The target is a Lactobacillaceae protein annotated as thymidylate synthase, with the sequence MQNYKTIAKTGSHEKDIKKSRFIAHIAQTFSEDEAKDFIQKIREQESGATHNCTAFIVMENVKIERMSDDGEPSGTAGSPILNVLQQQDLLNVTVVVTRYFGGIKLGAGGLIRAYSSTTAEAVKEIGLVENRIQQGYELAIPYHMFDKFDNYAQKEKINLEDKQFSTDVKCQIFLDLDSANQTVQNIKDLFQNQITLKETEKTYKQVPIEAN

The starting design is a helical minibinder of 74 residues: DAYADFLIRPLEEEARDDPEARRLLARVLRTAERAGKSRRDAAKLALALVVELLDGGDKDEIERKLEEVRRRAQ

This is the structural model for those sequences.
């Protein structure tokens, strides 16, 4: 399990190049079957198009990367699309770039540019997230320490979730897995071991990031 | 490497009448080489950055991406 980047949502982006219309359709997909289903859905939706070129990267047990030129000259569409996903280090994404031919031929360089730029613009417009692995903890905080802990949590940008007030203050926190052990030790040191931390389950938290 | 040439030659054609794109292509290939990237990986990086420039992308962002490649190699 690793942190990974992906698109923020399903979406599309359209641009015109030399009278041809290029439409990038992008979705999150978590298996080769899901990728193929999305591709088929777009092919049916865009059945009148000249080409529906594709690329996907999915992580099942292993990383699977696939691409198709769908009748464009070999290497001019699928590979450019896939390269965009690879250069931005994305996982669990399927792209279909639909082309409606506009009567002006693009050379090989023009096609490579068209498929690459349409995909890159779509990714930028849709936006990216990083799925970060976090370790959950249930905290029990004595009332006399709560204000100090709340202050500390604010400074360290730790969200206190599901606060419950009884004989003590109970809440949930989630820490990035990479630094969780150090942060737990820091809390123990600063609060003289008076705050109880109990490990809970790991989860993914999505963090918006800027597209490259 | 035949795959690298496949990517670079069309980029040269697209940049033929754009001196700024030609200079960027040369710089990207040199920067990637000095950073120890394979010729194939250099060509893939060039495709991404040169296309961004040709489509009117933010030149400062392109330079930042290229500097990041140089920095990470150190």
């Amino acid at each position: 399990m690793q942190n990974y980047k992906t698109i923020a949502k399903t979406g599309s982006h359209e641009k015109d190049i030399k009278k041809s219309r290029f439409i990038a359709h992008i979705a999150q997909t978590f298996s080769e079957d899901e990728a193929k289903d999305f591709i088929q859905k777009i092919r049916e939706q865009e059945s009148g198009a000249t080409h529906n070129c594709t690329a996907f990267i999915v992580m099942e047990n292993v990383k699977i990367e696939r691409m198709s030129d769908d009748g464009e000259p070999s290497g001019t569409a699928g590979s450019p699309i896939l390269n965009v996903l690879q250069q931005q280090d994305l996982l669990n994404v399927t792209v279909v770039v639909t082309r409606y031919f506009g009567g002006i031929k693009l050379g090989a360089g023009g096609l490579i540019r068209a498929y690459s730029s349409t995909t890159a613009e779509a990714v930028k417009e849709i936006g990216l997230v990083e799925n970060r692995i976090q370790q959950g903890y249930e905290l029990a905080i004595p009332y006399h320490m709560f204000d100090k802990f709340d202050n500390y949590a604010q400074k360290e940008k730790i969200n206190l979730e599901d606060k419950q007030f009884s004989t003590d203050v109970k809440c949930q926190i989630f820490l990035d897995l990479d630094s969780a052990n150090q942060t737990v030790q820091n809390i123990k040191d600063l609060f003289q071991n008076q705050i109880t931390l109990k490990e809970t389950e790991k989860t993914y938290k999505q963090v918006p990031i800027e597209a490259n | 490497d035949a795959y690298a040439d496949f990517l670079i030659r069309p980029l040269e054609e697209e940049a033929r009448d754009d001196p700024e794109a030609r200079r960027l292509l040369a710089r990207v290939l040199r920067t990637a080489e000095r950073a120890g990237k394979s010729r194939r990986d250099a060509a893939k990086l060039a495709l991404a950055l040169v296309v961004e420039l040709l489509d009117g992308g933010d030149k400062d962002e392109i330079e930042r991406k290229l500097e990041e490649v140089r920095r990470r190699a150190q």

The site is largely helical. One stretch of the target runs from Ala108 through Ile112, Arg113, Ser116 and Ser117 to Glu121, and another presents Pro80, Asn83, Gln86 and Gln87. Lys15, on a strand, and loop residues including Gly75, Thr76 and Asn212 complete the surface. The binder meets it with helices 1, 3 and 4. All structures and binding changes described here are computational predictions, not observations. Each trial makes a mutation in the best binder so far, called the incumbent, and is judged against it.

The first trial is Val51Asp, in helix 3, where the valine rests against the target's Arg113, Ser116 and Ser117. As far as predicted binding goes, the mutation is highly detrimental. The model cannot place the variant with confidence. Although aspartate might seem a natural partner for arginine, burying its charge where a nonpolar group sat probably costs more than pairing could repay.

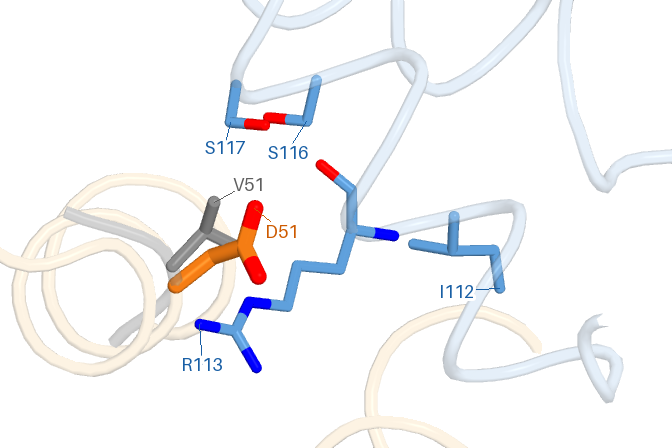
Val51Asp overlaid on the incumbent's pose, with the old side chain in gray, the new one in orange, and target residues Ile112, Arg113, Ser116 and Ser117 in blue. Dashes in these pictures mark polar contacts in a single prediction; the text follows the consensus of the predictions, so the two can differ.

Pro10Tyr replaces a helix 1 proline that lies against the target's Gly109 and Ile112. Placed in the incumbent, it shifts modelled binding sharply for the worse. No reliable pose emerges. Glycine lets a neighboring helix approach closely, so there may be no room for an aromatic ring.

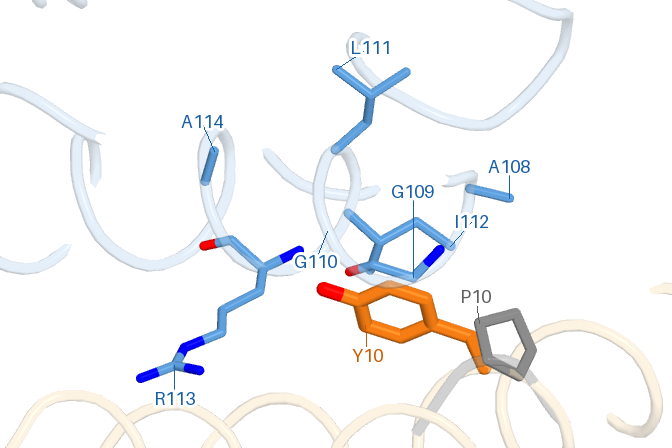
Pro10Tyr overlaid on the incumbent's pose, near target residues Ala108 through Ala114.

Leu47Phe alters a helix 3 leucine that makes a hydrophobic contact with the target's Ile112. Per the model, it severely impairs recognition of the target. The binder's placement becomes uncertain. Phenylalanine is also nonpolar, which suggests that its size or flat shape is the difficulty.

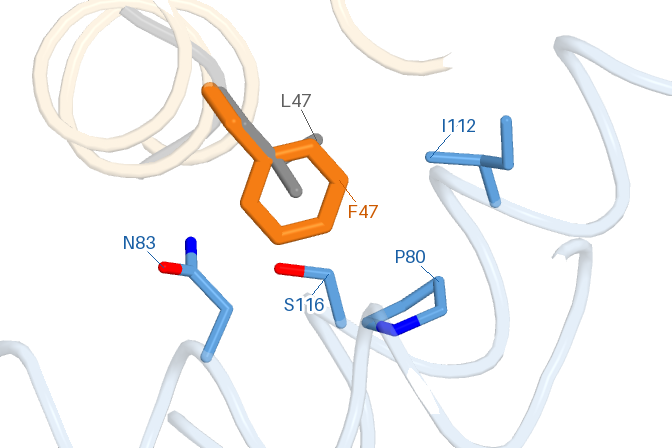
Leu47Phe overlaid on the incumbent's pose, among target residues Pro80, Asn83, Ile112 and Ser116.

Leu47Asp puts a short, charged side chain in place of the same leucine. The variant shows much poorer predicted binding. It too lacks a dependable pose, plausibly because a carboxylate gives up water to sit beside the target's Ile112 and gains little in return.

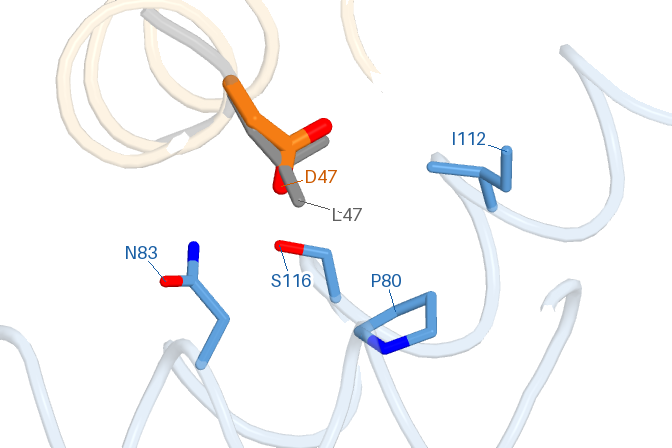
Leu47Asp overlaid on the incumbent's pose, among target residues Pro80, Asn83, Ile112 and Ser116.

Next, Leu47Thr offers the target's Ile112 a small, uncharged neighbor instead of leucine. Binding drops steeply, per the model. The complex is again poorly defined. Threonine is shorter and partly polar, and probably supplies too little nonpolar surface.

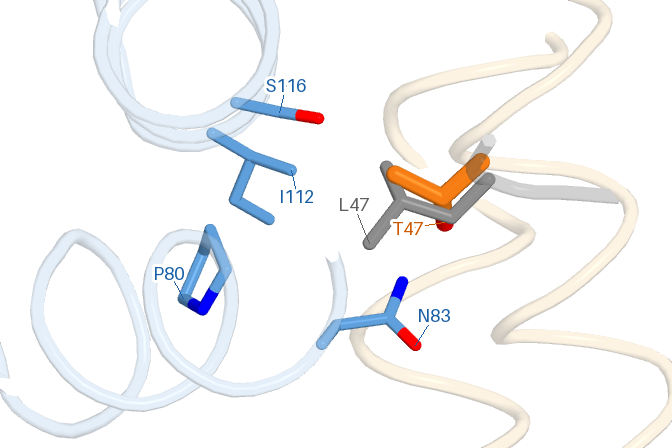
Leu47Thr with target residues Pro80, Asn83, Ile112 and Ser116.

Leu45Gln changes a helix 3 residue that only grazes the target's Gln87. For predicted binding, the mutation is strongly detrimental. No convincing pose is found. So marginal a contact does not explain the loss, though the leucine's nonpolar bulk may help support the binder's own fold.

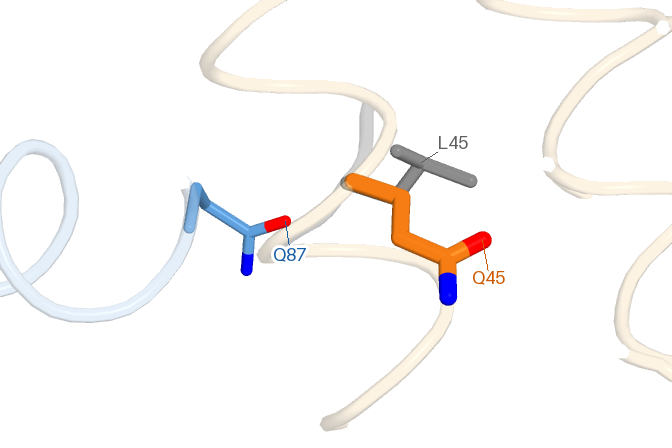
Leu45Gln overlaid on the incumbent's pose, beside the target's Gln87.

Leu45Tyr replaces that same lightly touching leucine with an aromatic residue. It shifts computed binding favorably, and the variant becomes the incumbent. Tyr45 now packs against the target's Gln87. The ring presumably preserves nonpolar bulk while reaching far enough to make a real contact.

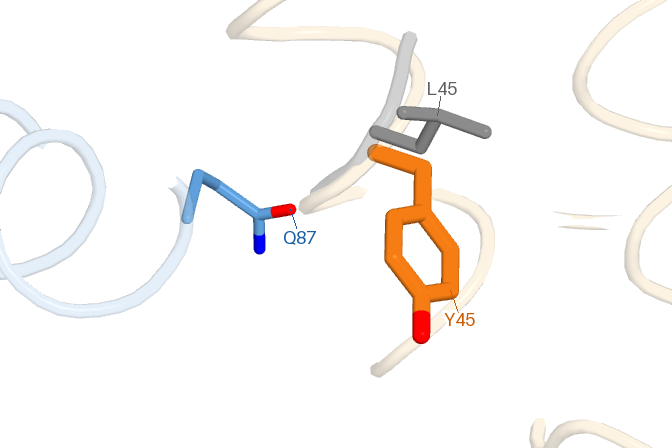
Leu45Tyr beside the target's Gln87.

In this incumbent, the binder's Leu47 touches the target's Pro80 and Asn83 as well as Ile112, and the next trial is Leu47Gln. The model indicates that it greatly impairs recognition. The variant has no trustworthy pose. Glutamine is close to leucine in size, so its polar amide is the likely liability beside proline and isoleucine.

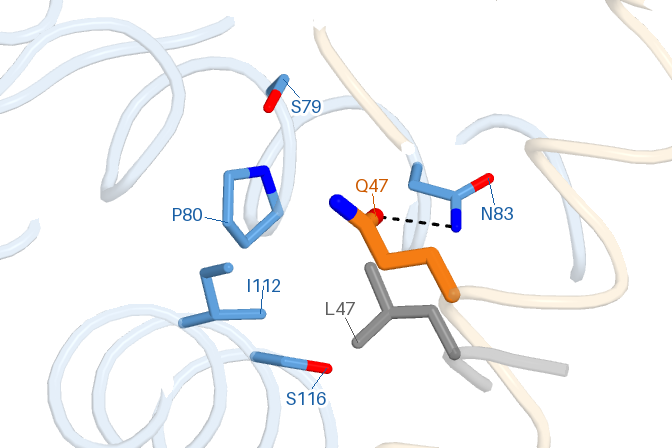
Leu47Gln with target residues Ser79, Pro80, Asn83, Ile112 and Ser116.

Tyr3Glu removes a helix 1 tyrosine that hydrogen-bonds to the target's Ser79. The variant shows better predicted binding and takes over as the incumbent. Glu3 makes no persistent contact with the target, and a hydrogen bond from the binder's Lys44 to the target's Gln86 also disappears. The contacts therefore do not account for the gain. One possibility is that a negative charge near the start of the helix stabilizes it.

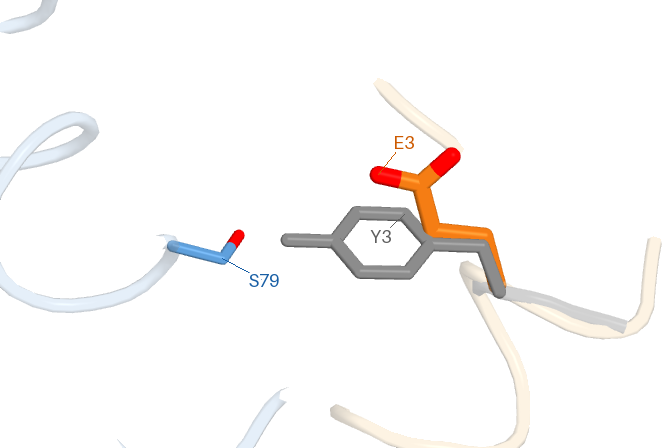
Tyr3Glu near the target's Ser79.

Lys65Tyr acts on helix 4, where the lysine lies against the target's terminal Asn212 and hydrogen-bonds to its backbone. Modelled binding falls a long way. The docking becomes unreliable. A flexible, positive side chain may suit the end of the target chain in a way that a rigid, neutral ring cannot.

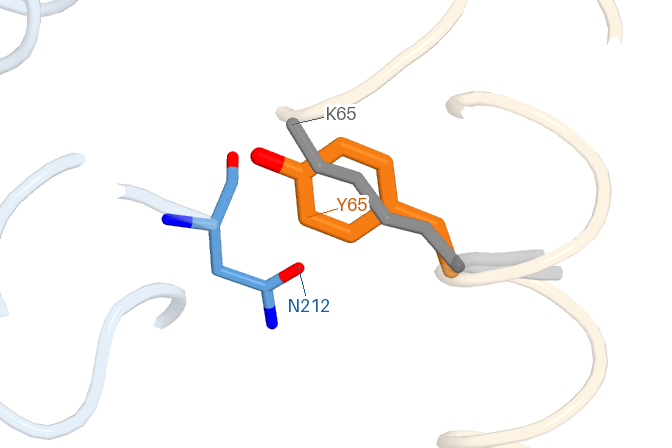
Lys65Tyr overlaid on the incumbent's pose, beside the target's Asn212.

Lys44Glu reverses a charge in helix 3, at a residue that packs against the target's Asn83 and hydrogen-bonds to it through the binder's backbone. In terms of predicted binding, the change is very harmful. The model settles on no clear arrangement. Any residue could in principle keep that backbone bond, so lysine's length or charge is probably what matters.

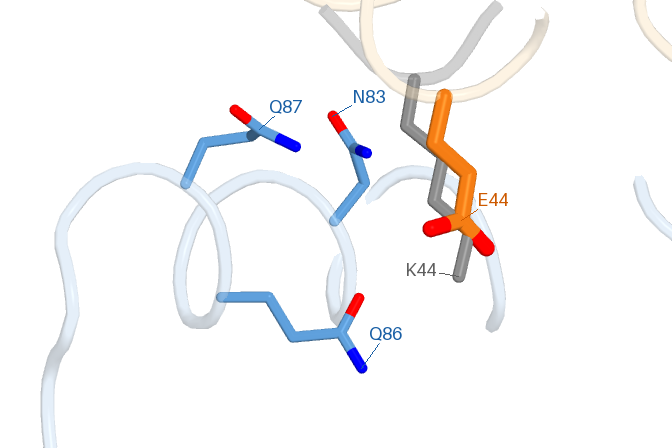
Lys44Glu with target residues Asn83, Gln86 and Gln87.

Leu47Ile substitutes an isomer for the leucine, which now contacts the target's Pro80, Asn83, Ile112 and Ser116. It leaves computed binding about where it was, and the incumbent stays. Ile47 retains only the contact with Ile112, while the binder's Pro10 gains one with the target's Ala108. Aliphatic packing against Ile112 thus appears to be the main job of position 47.

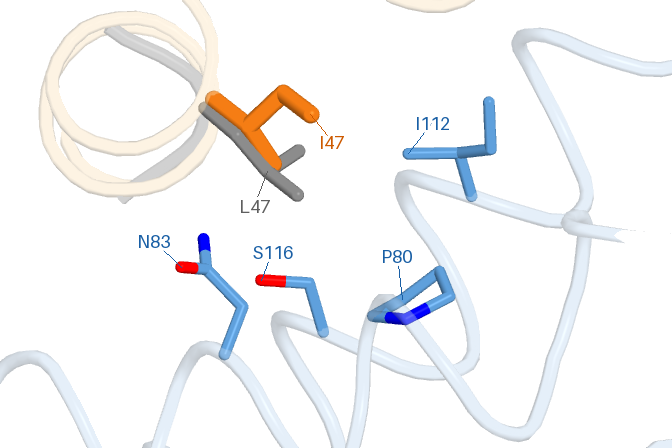
Leu47Ile with target residues Pro80, Asn83, Ile112 and Ser116.

Leu54Glu changes a helix 3 leucine that lies along the target's Arg113 and accepts a hydrogen bond from it through the binder's backbone. Per the model, recognition is badly impaired. No well-supported pose remains. As at position 51, a nonpolar surface against the arginine seems to be worth more than an added opposite charge.

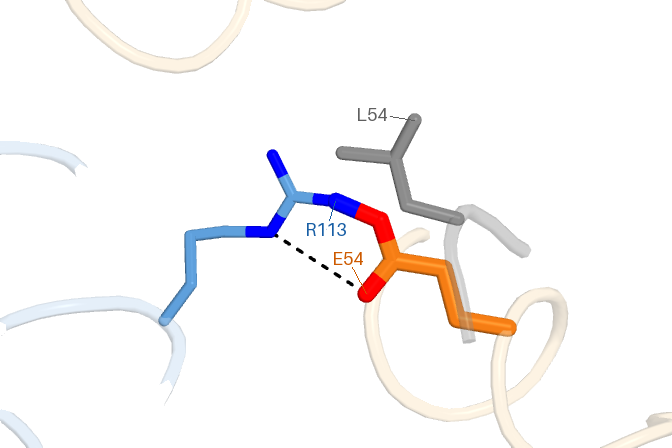
Leu54Glu beside the target's Arg113.

Leu47Lys introduces a long, positive side chain where leucine meets the target's Pro80, Asn83, Ile112 and Ser116. The variant shows far weaker predicted binding. Its position on the target is unresolved. Lysine's hydrocarbon stem apparently cannot compensate for bringing a charge into this largely nonpolar contact.

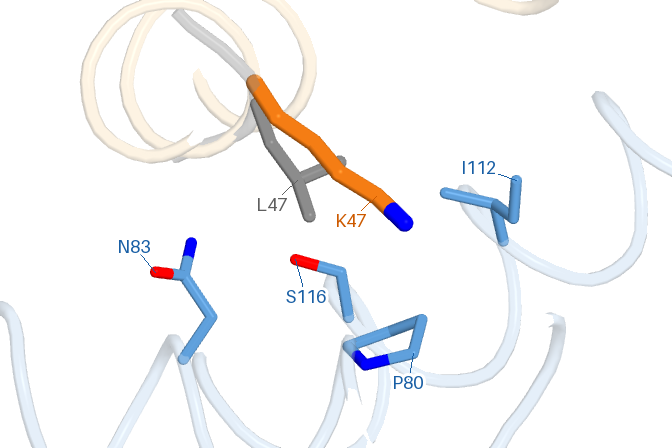
Leu47Lys overlaid on the incumbent's pose, among target residues Pro80, Asn83, Ile112 and Ser116.

Pro10Ala replaces the helix 1 proline, which in the incumbent rests on the target's Ile112. Binding rises, per the model, and the mutation is carried forward. Ala10 only brushes Gly109 and Ile112, but the binder's Phe6 gains packing against the target's Ala108, and Lys44 recovers its hydrogen bond to Gln86. Alanine probably allows a more regular helix while remaining small enough for a space that tyrosine seems to overfill.

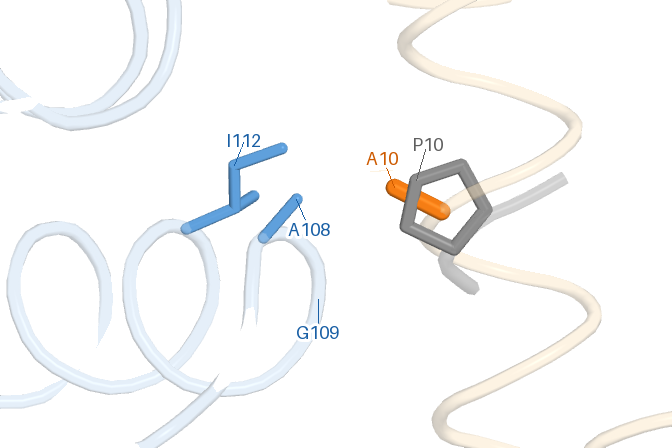
Pro10Ala with target residues Ala108, Gly109 and Ile112.

Asp55Asn neutralizes a helix 3 aspartate that forms salt bridges with the target's Lys15 and Arg113, hydrogen-bonds to Ser117, and lies near the like-charged Glu121. As far as predicted binding goes, it is markedly detrimental. The binder shifts, and Asn55 hydrogen-bonds to the target's Ser116 and packs against Ser116 and Ala120. New contacts form with the target's Pro73, Ala108 and Gln87, but the binder's Phe6 and Leu7 leave Ile112, and its Glu14 loses a hydrogen bond to the Gly110 backbone. The salt bridges likely hold the binder in register, outweighing any repulsion from Glu121.

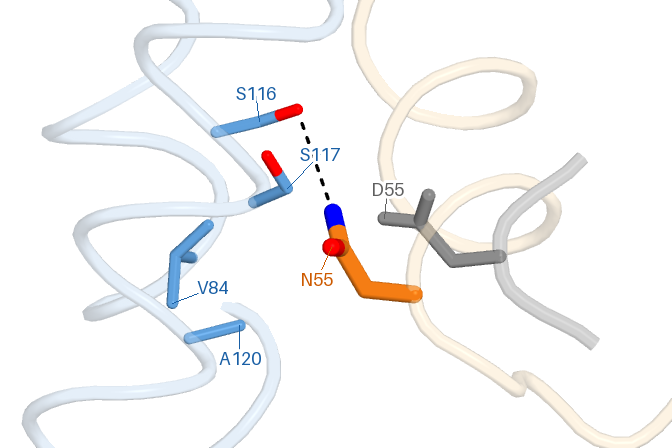
Asp55Asn with the previous binder overlaid on the new pose, near target residues Val84, Ser116, Ser117 and Ala120.

The best design overall is Tyr3Glu + Pro10Ala + Leu45Tyr, which has a confidently modelled interface and is predicted to bind far better than the starting design. Its sequence is DAEADFLIRALEEEARDDPEARRLLARVLRTAERAGKSRRDAAKYALALVVELLDGGDKDEIERKLEEVRRRAQ

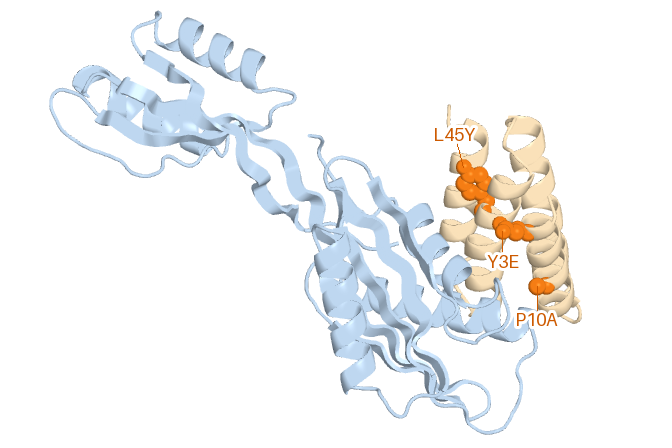
The final complex, with the target in pale blue, the binder in pale orange, and side chains that differ from the start as orange spheres.

The predictions favor a binder that covers the target's Ile112 with nonpolar side chains, here Phe6, Leu7 and Leu47. Binder position 47 suits leucine or isoleucine, and none of the aromatic, polar or charged replacements tried. The target's Arg113 is best served by nonpolar packing from Val51 and Leu54, with salt bridges from Glu14 and Asp55, the latter also reaching the target's Lys15. Acidic residues are disfavored at 51 and 54, as is removing the charge at 55.

Around this center, the model prefers a small, helix-forming residue at binder position 10, tyrosine at 45 against the target's Gln87, and the lysines at 44 and 65 that meet Asn83 and Asn212. Position 3 needs no target contact and does better as glutamate. The changes to avoid are bulk opposite the target's Gly109, glutamine at 45, charge reversal at 44, and tyrosine at 65.